Side chain changes in a minibinder against a bacterial HIT domain protein

The starting design was a 91-residue helical minibinder, modelled with its second and fourth helices lying against a mostly loop-built surface of a bacterial HIT domain-containing protein. All the structures and outcomes here came from prediction, with nothing measured in a lab.

Target: MNPTIEKFGWPATLIAEFTHWVVLLRPAQPTLGSLILAAKSDATAFGDLPAQAHAELKTVTAAIETALGKAVGYAKINYLMLMMVDPHVHFHVIPRYEGTRSAAGLTVADSGWPGQPDLGSAVKLDSELDNVKAWMKNCFDNEMK

Starting binder: SEEEFENLSPELQRLVAQVRSAINQAAIIADEGDSEDVEEAIERAQRLLDKLKEAAERGEGGGSADEQYSLQQLLARIEEALERVKERAAQ

Backbone model:
């Protein structure tokens, strides 16, 4: 796994693995169910990913959107490709909703709704990491059947 | 909320947007970067927040009751967000 994936807590944060991508639980949750979608490639530019990684995004984003739709009933989903700090290709995947959502012992408001995501208000996962991960993996496991 | 933001004067809207942007940048650095870069980002966010507070104290929002209430609500959330970033950066 590349260093960017490891910085997001792999393998402890691993939700789902694909051929060219991993889906990680975002360690700080701006909204409940926030994820990191990271390419396994060492590429540092989106256009430099292998062609098959681009093709796989259709499958990966469908799985993400179905799982998060079930998990939190989002109104919109944001994919933020920033790479200003960690250089390998990744998206912050942030489900957006009005009000709050609750699961796995957490209640998280989307305090940026309907504007841009409020990354500052994110809830850092410490003792709740295992519970939130198990909840999210269950949502993905049902989708991947 | 969007209504609270839209109740603000254009100058206060600009300052709020600047503070939120600086806090988001500090949050990204705190969640992904090293501690030296995050300290500078937090200091920038704090300076912009102080500027917004000074503008609020001078009544630069025109002084309507609706605007003052909206600004107080936004400031409370903005301050909480910056405190959460500081807490994450200290871990």
């Amino acid at each position: 796994m590349n260093p960017t994936i490891e910085k997001f807590g792999w393998p402890a944060t691993l939700i789902a693995e694909f051929t060219h991508w991993v889906v990680l639980l975002r360690p700080a949750q701006p909204t409940l169910g926030s994820l990191i979608l990271a390419a396994k490639s060492d590429a540092t530019a989106f256009g430099d990913l292998p062609a098959q990684a681009h093709a796989e995004l259709k499958t990966v984003t469908a799985a993400i959107e179905t799982a998060l739709g079930k998990a939190v009933g989002y109104a919109k989903i944001n994919y933020l490709m920033l790479m200003m700090v960690d250089p390998h290709v990744h998206f912050h995947v942030i489900p957006r909703y009005e009000g709050t959502r609750s699961a796995a012992g957490l209640t998280v408001a989307d305090s940026g709704w309907p504007g841009q995501p409020d990354l500052g208000s994110a809830v850092k996962l410490d003792s709740e990491l295992d519970n939130v991960k198990a909840w999210m993996k269950n949502c993905f496991d049902n989708e991947m059947k | 909320s969007e209504e609270e933001f839209e109740n603000l004067s254009p100058e206060l809207q600009r300052l709020v947007a600047q503070v939120r942007s600086a806090i988001n940048q500090a949050a990204i650095i705190a969640d992904e970067g090293d501690s030296e870069d995050v300290e500078e980002a937090i200091e920038r966010a704090q300076r912009l927040l102080d500027k917004l507070k000074e503008a609020a104290e001078r009544g630069e929002g025109g002084g309507s009751a609706d605007e003052q209430y909206s600004l107080q609500q936004l400031l409370a959330r903005i301050e909480e967000a910056l405190e959460r970033v500081k807490e994450r950066a200290a871990q």

Both helices met the target loop running from P117 to A122. Farther along helix 2, the binder reached a patch around target F8, V85, D86 and H92, while helix 1 touched target P114. Each step below was compared with the working design, the best one up to that point, which was initially this starting sequence.

The first step combined L12→W and R14→F in binder helix 2, where neither original residue had steady contact with the target. The predicted grip was greatly loosened, and the variant could not be placed with confidence. The contacts did not explain this. The aromatic rings may have disturbed the binder's own packing, but neither could be singled out.

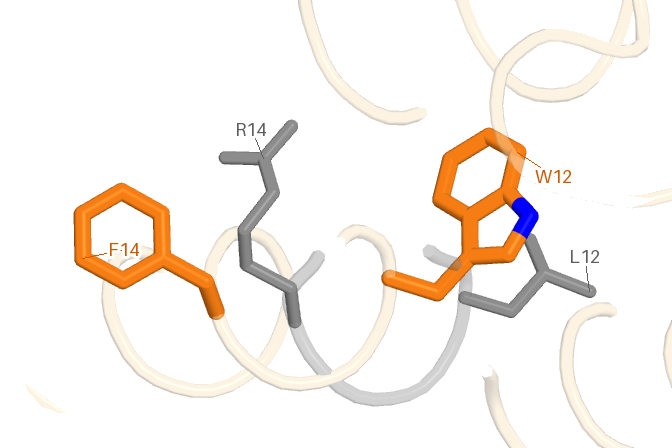
L12→W and R14→F with no target residue near enough to draw, in the close-up colours of gray for old side chains, orange for new and blue for the target. Dashes in these pictures mark polar contacts in a single prediction; the description keeps to bonds found in a majority of the models.

Next came I28→Y, replacing a helix 2 isoleucine that lay against target L82, H92 and L119. The computed effect on binding was strongly unfavorable, with no reliable pose. A compact hydrophobic side chain suited those neighbours, and the longer tyrosine was probably too bulky for the space.

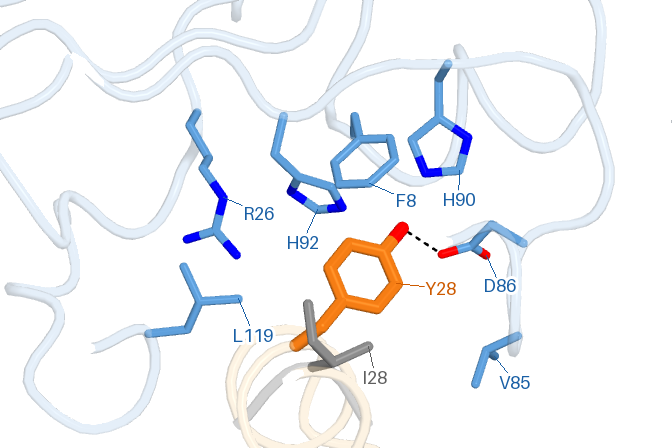
I28→Y among target F8, R26, V85, D86, H90, H92 and L119.

N24→M replaced a helix 2 asparagine that hydrogen bonded to the backbone of target P117 and L119 and also rested on L119. Predicted recognition of the target was far poorer, and the binder's position became uncertain. Methionine could offer hydrophobic contact, but it presumably could not stand in for the amide's hydrogen bonds.

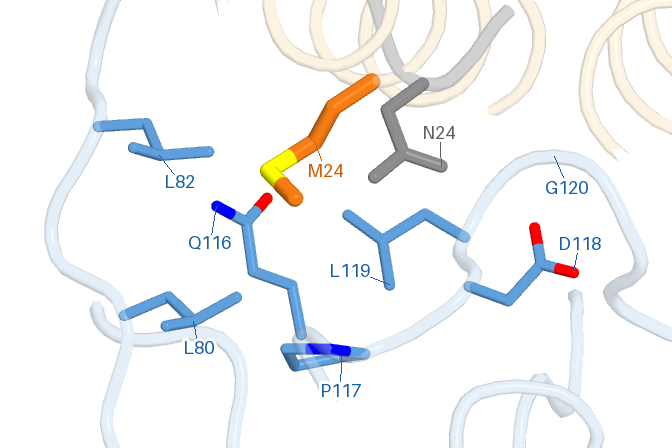
N24→M beside target L82 and the loop from Q116 to G120.

The following step was E32→L. This helix 2 glutamate lay against target F8, V85 and D86, hydrogen bonded to H92, and had a backbone hydrogen bond with K7. The modelled hold weakened sharply, leaving no dependable arrangement. Leucine removed a like-charge pairing with target D86, but losing the polar tip in this partly polar patch apparently cost more.

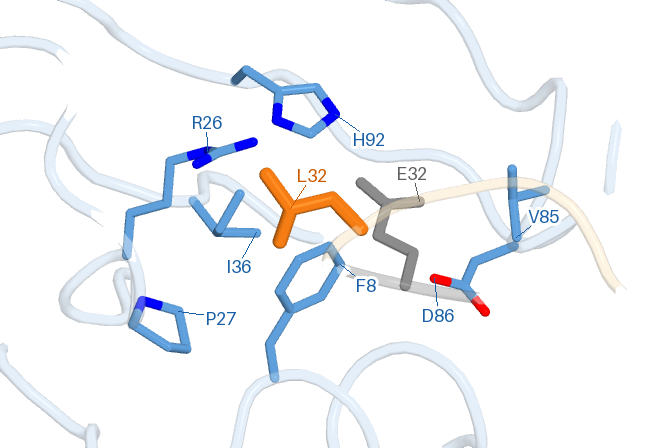
E32→L laid onto the earlier pose, near target F8, R26, V85, D86 and H92.

N24→H returned to the asparagine that bonded to the target backbone at P117 and L119. Its predicted effect was very unfavorable, again without a trustworthy pose. Histidine can form hydrogen bonds, so the result suggested that the site needed the reach and geometry of the small amide as well as its polarity.

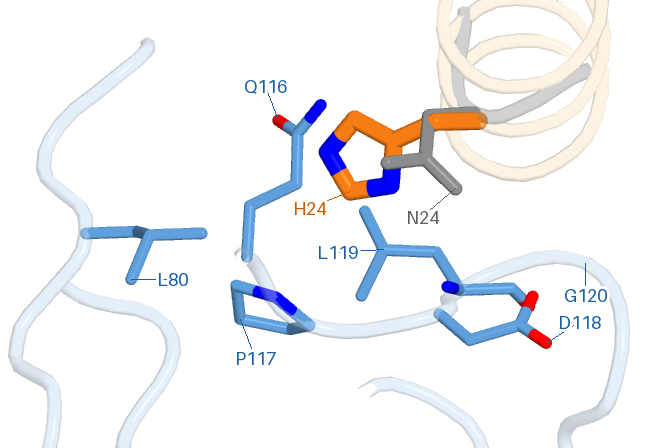
N24→H laid onto the earlier pose, beside target L80 and Q116 to G120.

E4→D and D31→E were then tried together. Binder E4 in helix 1 had no steady target contact, while D31 in helix 2 formed a salt bridge with target R26. Computed recognition was much poorer, and no convincing complex emerged. Both changes preserved charge, so side chain length may have mattered, though this step could not say at which position.

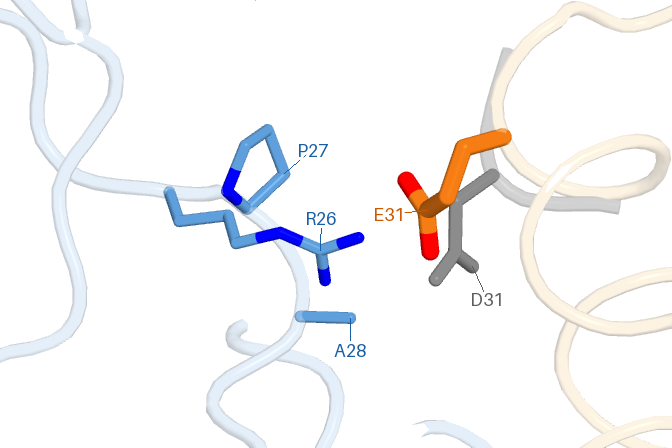
D31→E laid onto the earlier pose, with target R26, P27 and A28.

E32→A shortened the glutamate that bonded to target H92 and lay on F8, V85 and D86. The predicted grip loosened, though less than with leucine. The alanine only grazed target K7, V85 and D86. Both replacements removed the acid, which suggested that its contacts outweighed any repulsion from D86, with leucine perhaps adding a poor steric fit.

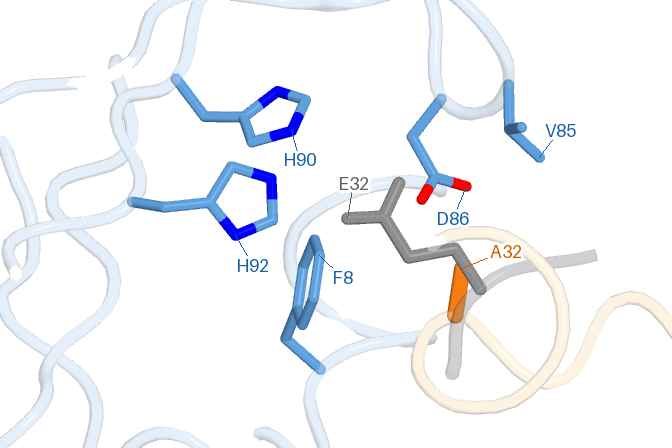
E32→A facing target F8, V85, D86, H90 and H92.

A27→G removed the helix 2 methyl group that rested against target L119. The effect on modelled binding was heavily unfavorable, and the pose was no longer credible. Glycine gives up that hydrophobic contact and also tends to destabilize helices, so either could have been responsible.

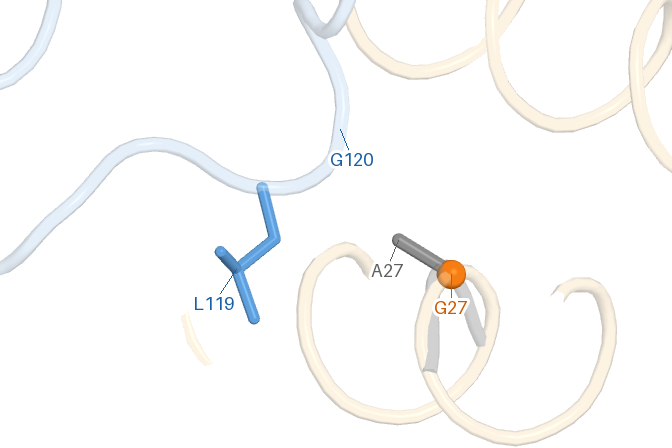
A27→G laid onto the earlier pose, next to target L119 and G120.

The next step paired E2→A with N24→A. Binder E2 had touched target P114, and N24 had bonded to the backbone of P117 and L119. Recognition was predicted to be far poorer, with no settled placement. Losing the amide fitted the methionine and histidine results, although E2→A might have contributed too.

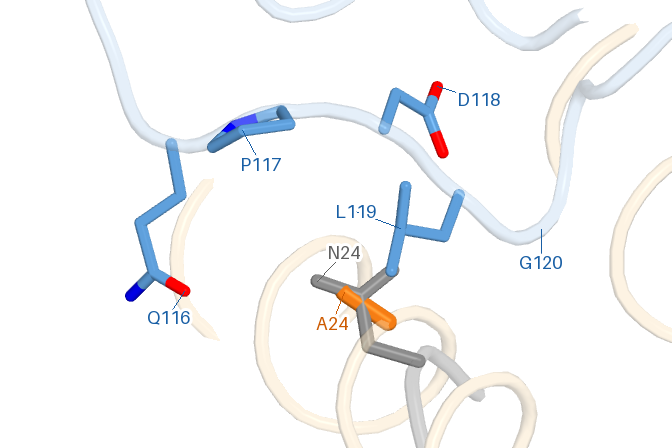
N24→A beside the target loop from Q116 to G120.

R88→E reversed a charge in binder helix 4. The arginine had hydrogen bonded to the backbone of target L119, G120 and A122 and leaned on K124. The computed grip became much looser, and the binder found no reliable position. Arginine can donate hydrogen bonds to several backbone carbonyls at once, a role glutamate presumably could not fill.

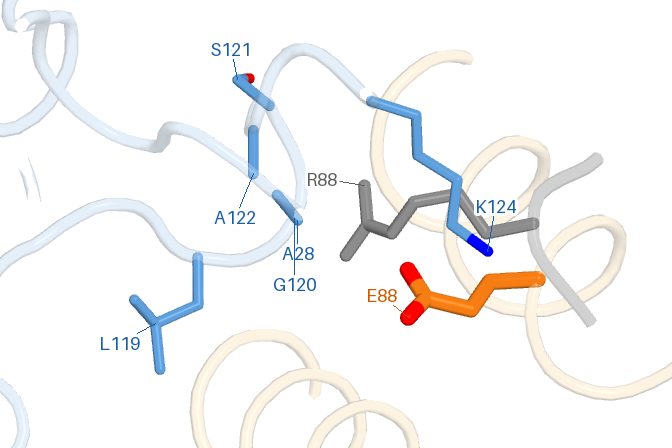
R88→E with target A28, L119 to A122 and K124.

A27→D and R88→Y together altered the alanine against target L119 and the arginine bonded to the neighbouring backbone. The predicted effect was severely unfavorable, and the pose was uncertain. Aspartate would put a charge against a leucine, and tyrosine lacks arginine's spread of donors, so either was a plausible cause. The starting sequence remained the working design.

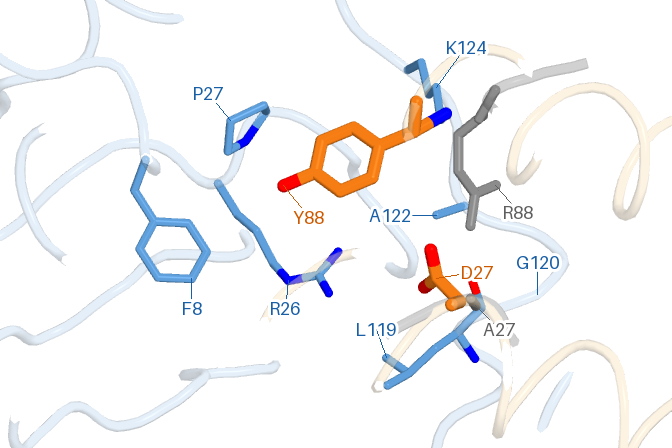
A27→D and R88→Y near target F8, R26, L119, G120, A122 and K124.

Q25→E changed a helix 2 glutamine that had no steady target contact. Modelled recognition was better, and this became the working design. The glutamate lay against target M84, and binder I28 and I29 also gained contact with that methionine. No salt bridge appeared at the new acid, so the benefit may have come from the helix settling more closely onto M84.

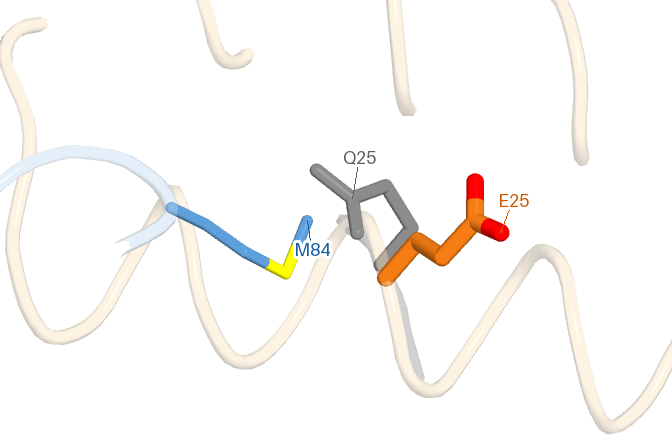
Q25→E next to target M84.

A81→S added a hydroxyl to a helix 4 alanine that sat against target G120. The predicted grip tightened, and the change was carried forward. Serine kept the G120 contact and hydrogen bonded to target D118 and the backbone of S121. It was probably small enough to preserve the close approach while satisfying nearby polar groups.

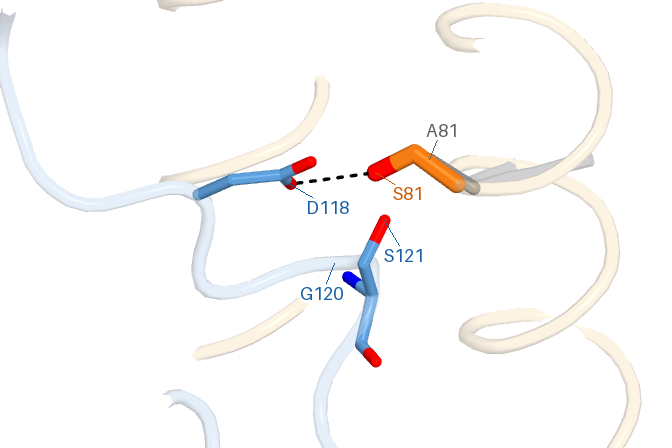
A81→S with target D118, G120 and S121.

E2→M and R77→Q followed as a pair. Binder E2 had touched target P114, while R77 in helix 4 had no steady contact. The computed effect was favorable, and both joined the working design. M2 stayed on P114, and Q77 rested on target S111 and hydrogen bonded to D118 and S121.

Elsewhere, binder A17 gained a backbone hydrogen bond with target Q116, and binder R20 lay against Q116 and formed a salt bridge with D118. The bridge from binder D31 to target R26 was lost. Methionine plausibly suited the proline ring, and glutamine the polar loop, but neither change was tested alone.

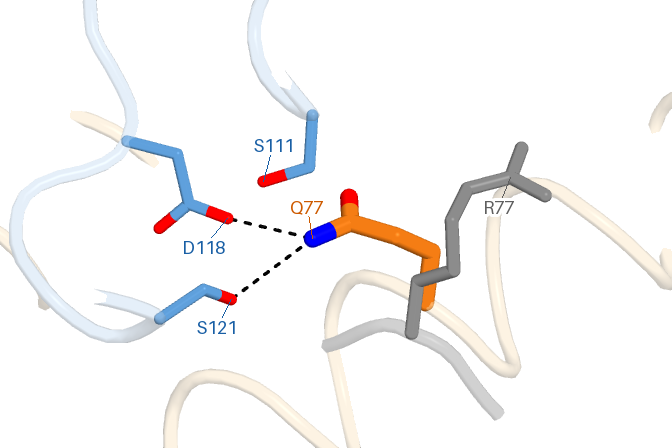
R77→Q with target S111, D118 and S121.

A17→D was then combined with L48→K. Binder A17 in helix 2 had its backbone hydrogen bond with target Q116, and L48 in helix 3 had no steady contact. Predicted recognition was intact but no better, so neither was kept. D17 retained the bond, as might be expected for one made by the main chain, and K48 formed no lasting contact.

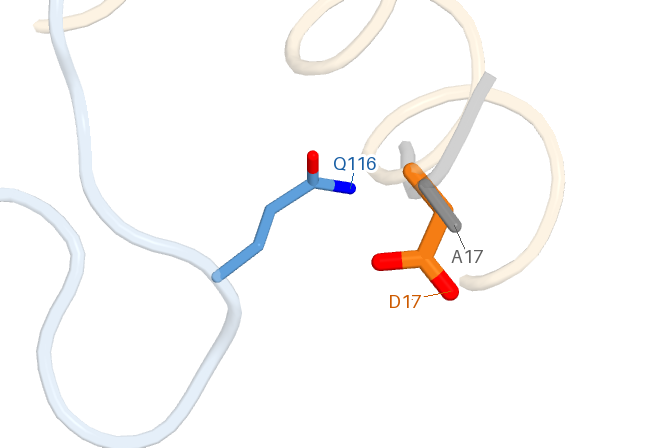
A17→D beside target Q116, from the variant with L48→K.

Another step paired A17→D with G63→M, changing the same Q116-bonded alanine and a binder loop glycine with no steady target contact. The modelled grip stayed about as it was, and the working design was unchanged. The backbone bond persisted and M63 did not engage the target, so neither side chain seemed to add anything at the interface.

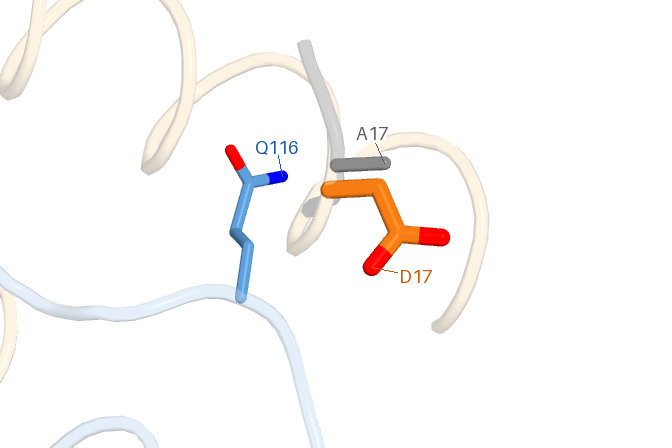
A17→D beside target Q116, from the variant with G63→M.

D31→E was tried alone, on an aspartate that by then only brushed target A28. Its predicted effect on binding was unfavorable, and it was dropped. The glutamate did form a salt bridge with target R26, so an added contact was not enough. Reaching the arginine might have strained the fit elsewhere, but the contacts did not show why.

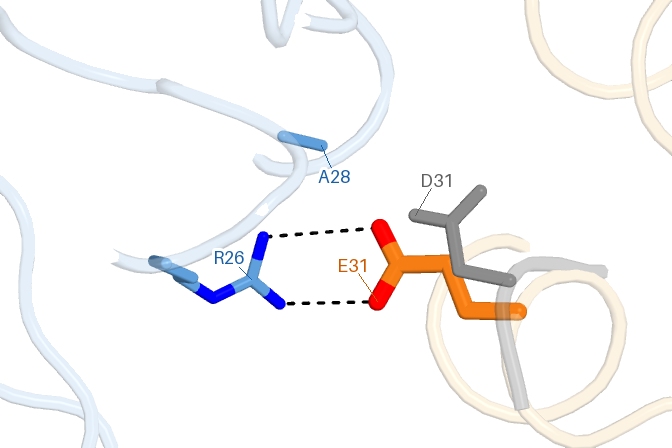
D31→E with target R26 and A28.

The best design overall carried E2→M, Q25→E, R77→Q and A81→S. It was predicted to bind far better than the start, with a confidently modelled interface.

Final binder: SMEEFENLSPELQRLVAQVRSAINEAAIIADEGDSEDVEEAIERAQRLLDKLKEAAERGEGGGSADEQYSLQQLLAQIEESLERVKERAAQ

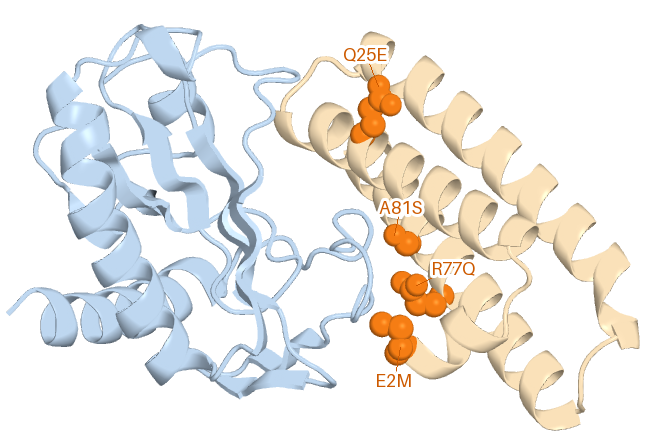
The whole final complex, with the target pale blue, the binder pale orange and the changed side chains as orange spheres.

Above all, the predictions favored a binder that matched the backbone of the target loop from P117 to A122. That meant asparagine at binder 24 and arginine at 88, with no tested substitute preserving a clear pose. Around target D118 and S121, they favored a small hydroxyl at binder 81 and, less certainly, glutamine at 77, with binder R20 and R84 also bonding to this loop.

Against target L119 and M84, the favored side chains were alanine at binder 27, isoleucine at 28 and glutamate at 25, alongside the untested I29. Glutamate was also preferred at binder 32 despite the nearby target D86, and the favored design had methionine at binder 2 against target P114. The predictions argued against removing the groups that bonded to the loop backbone, a bulky ring at 28, glycine at 27, nonpolar replacements at 32, and lengthening binder D31 to reach target R26.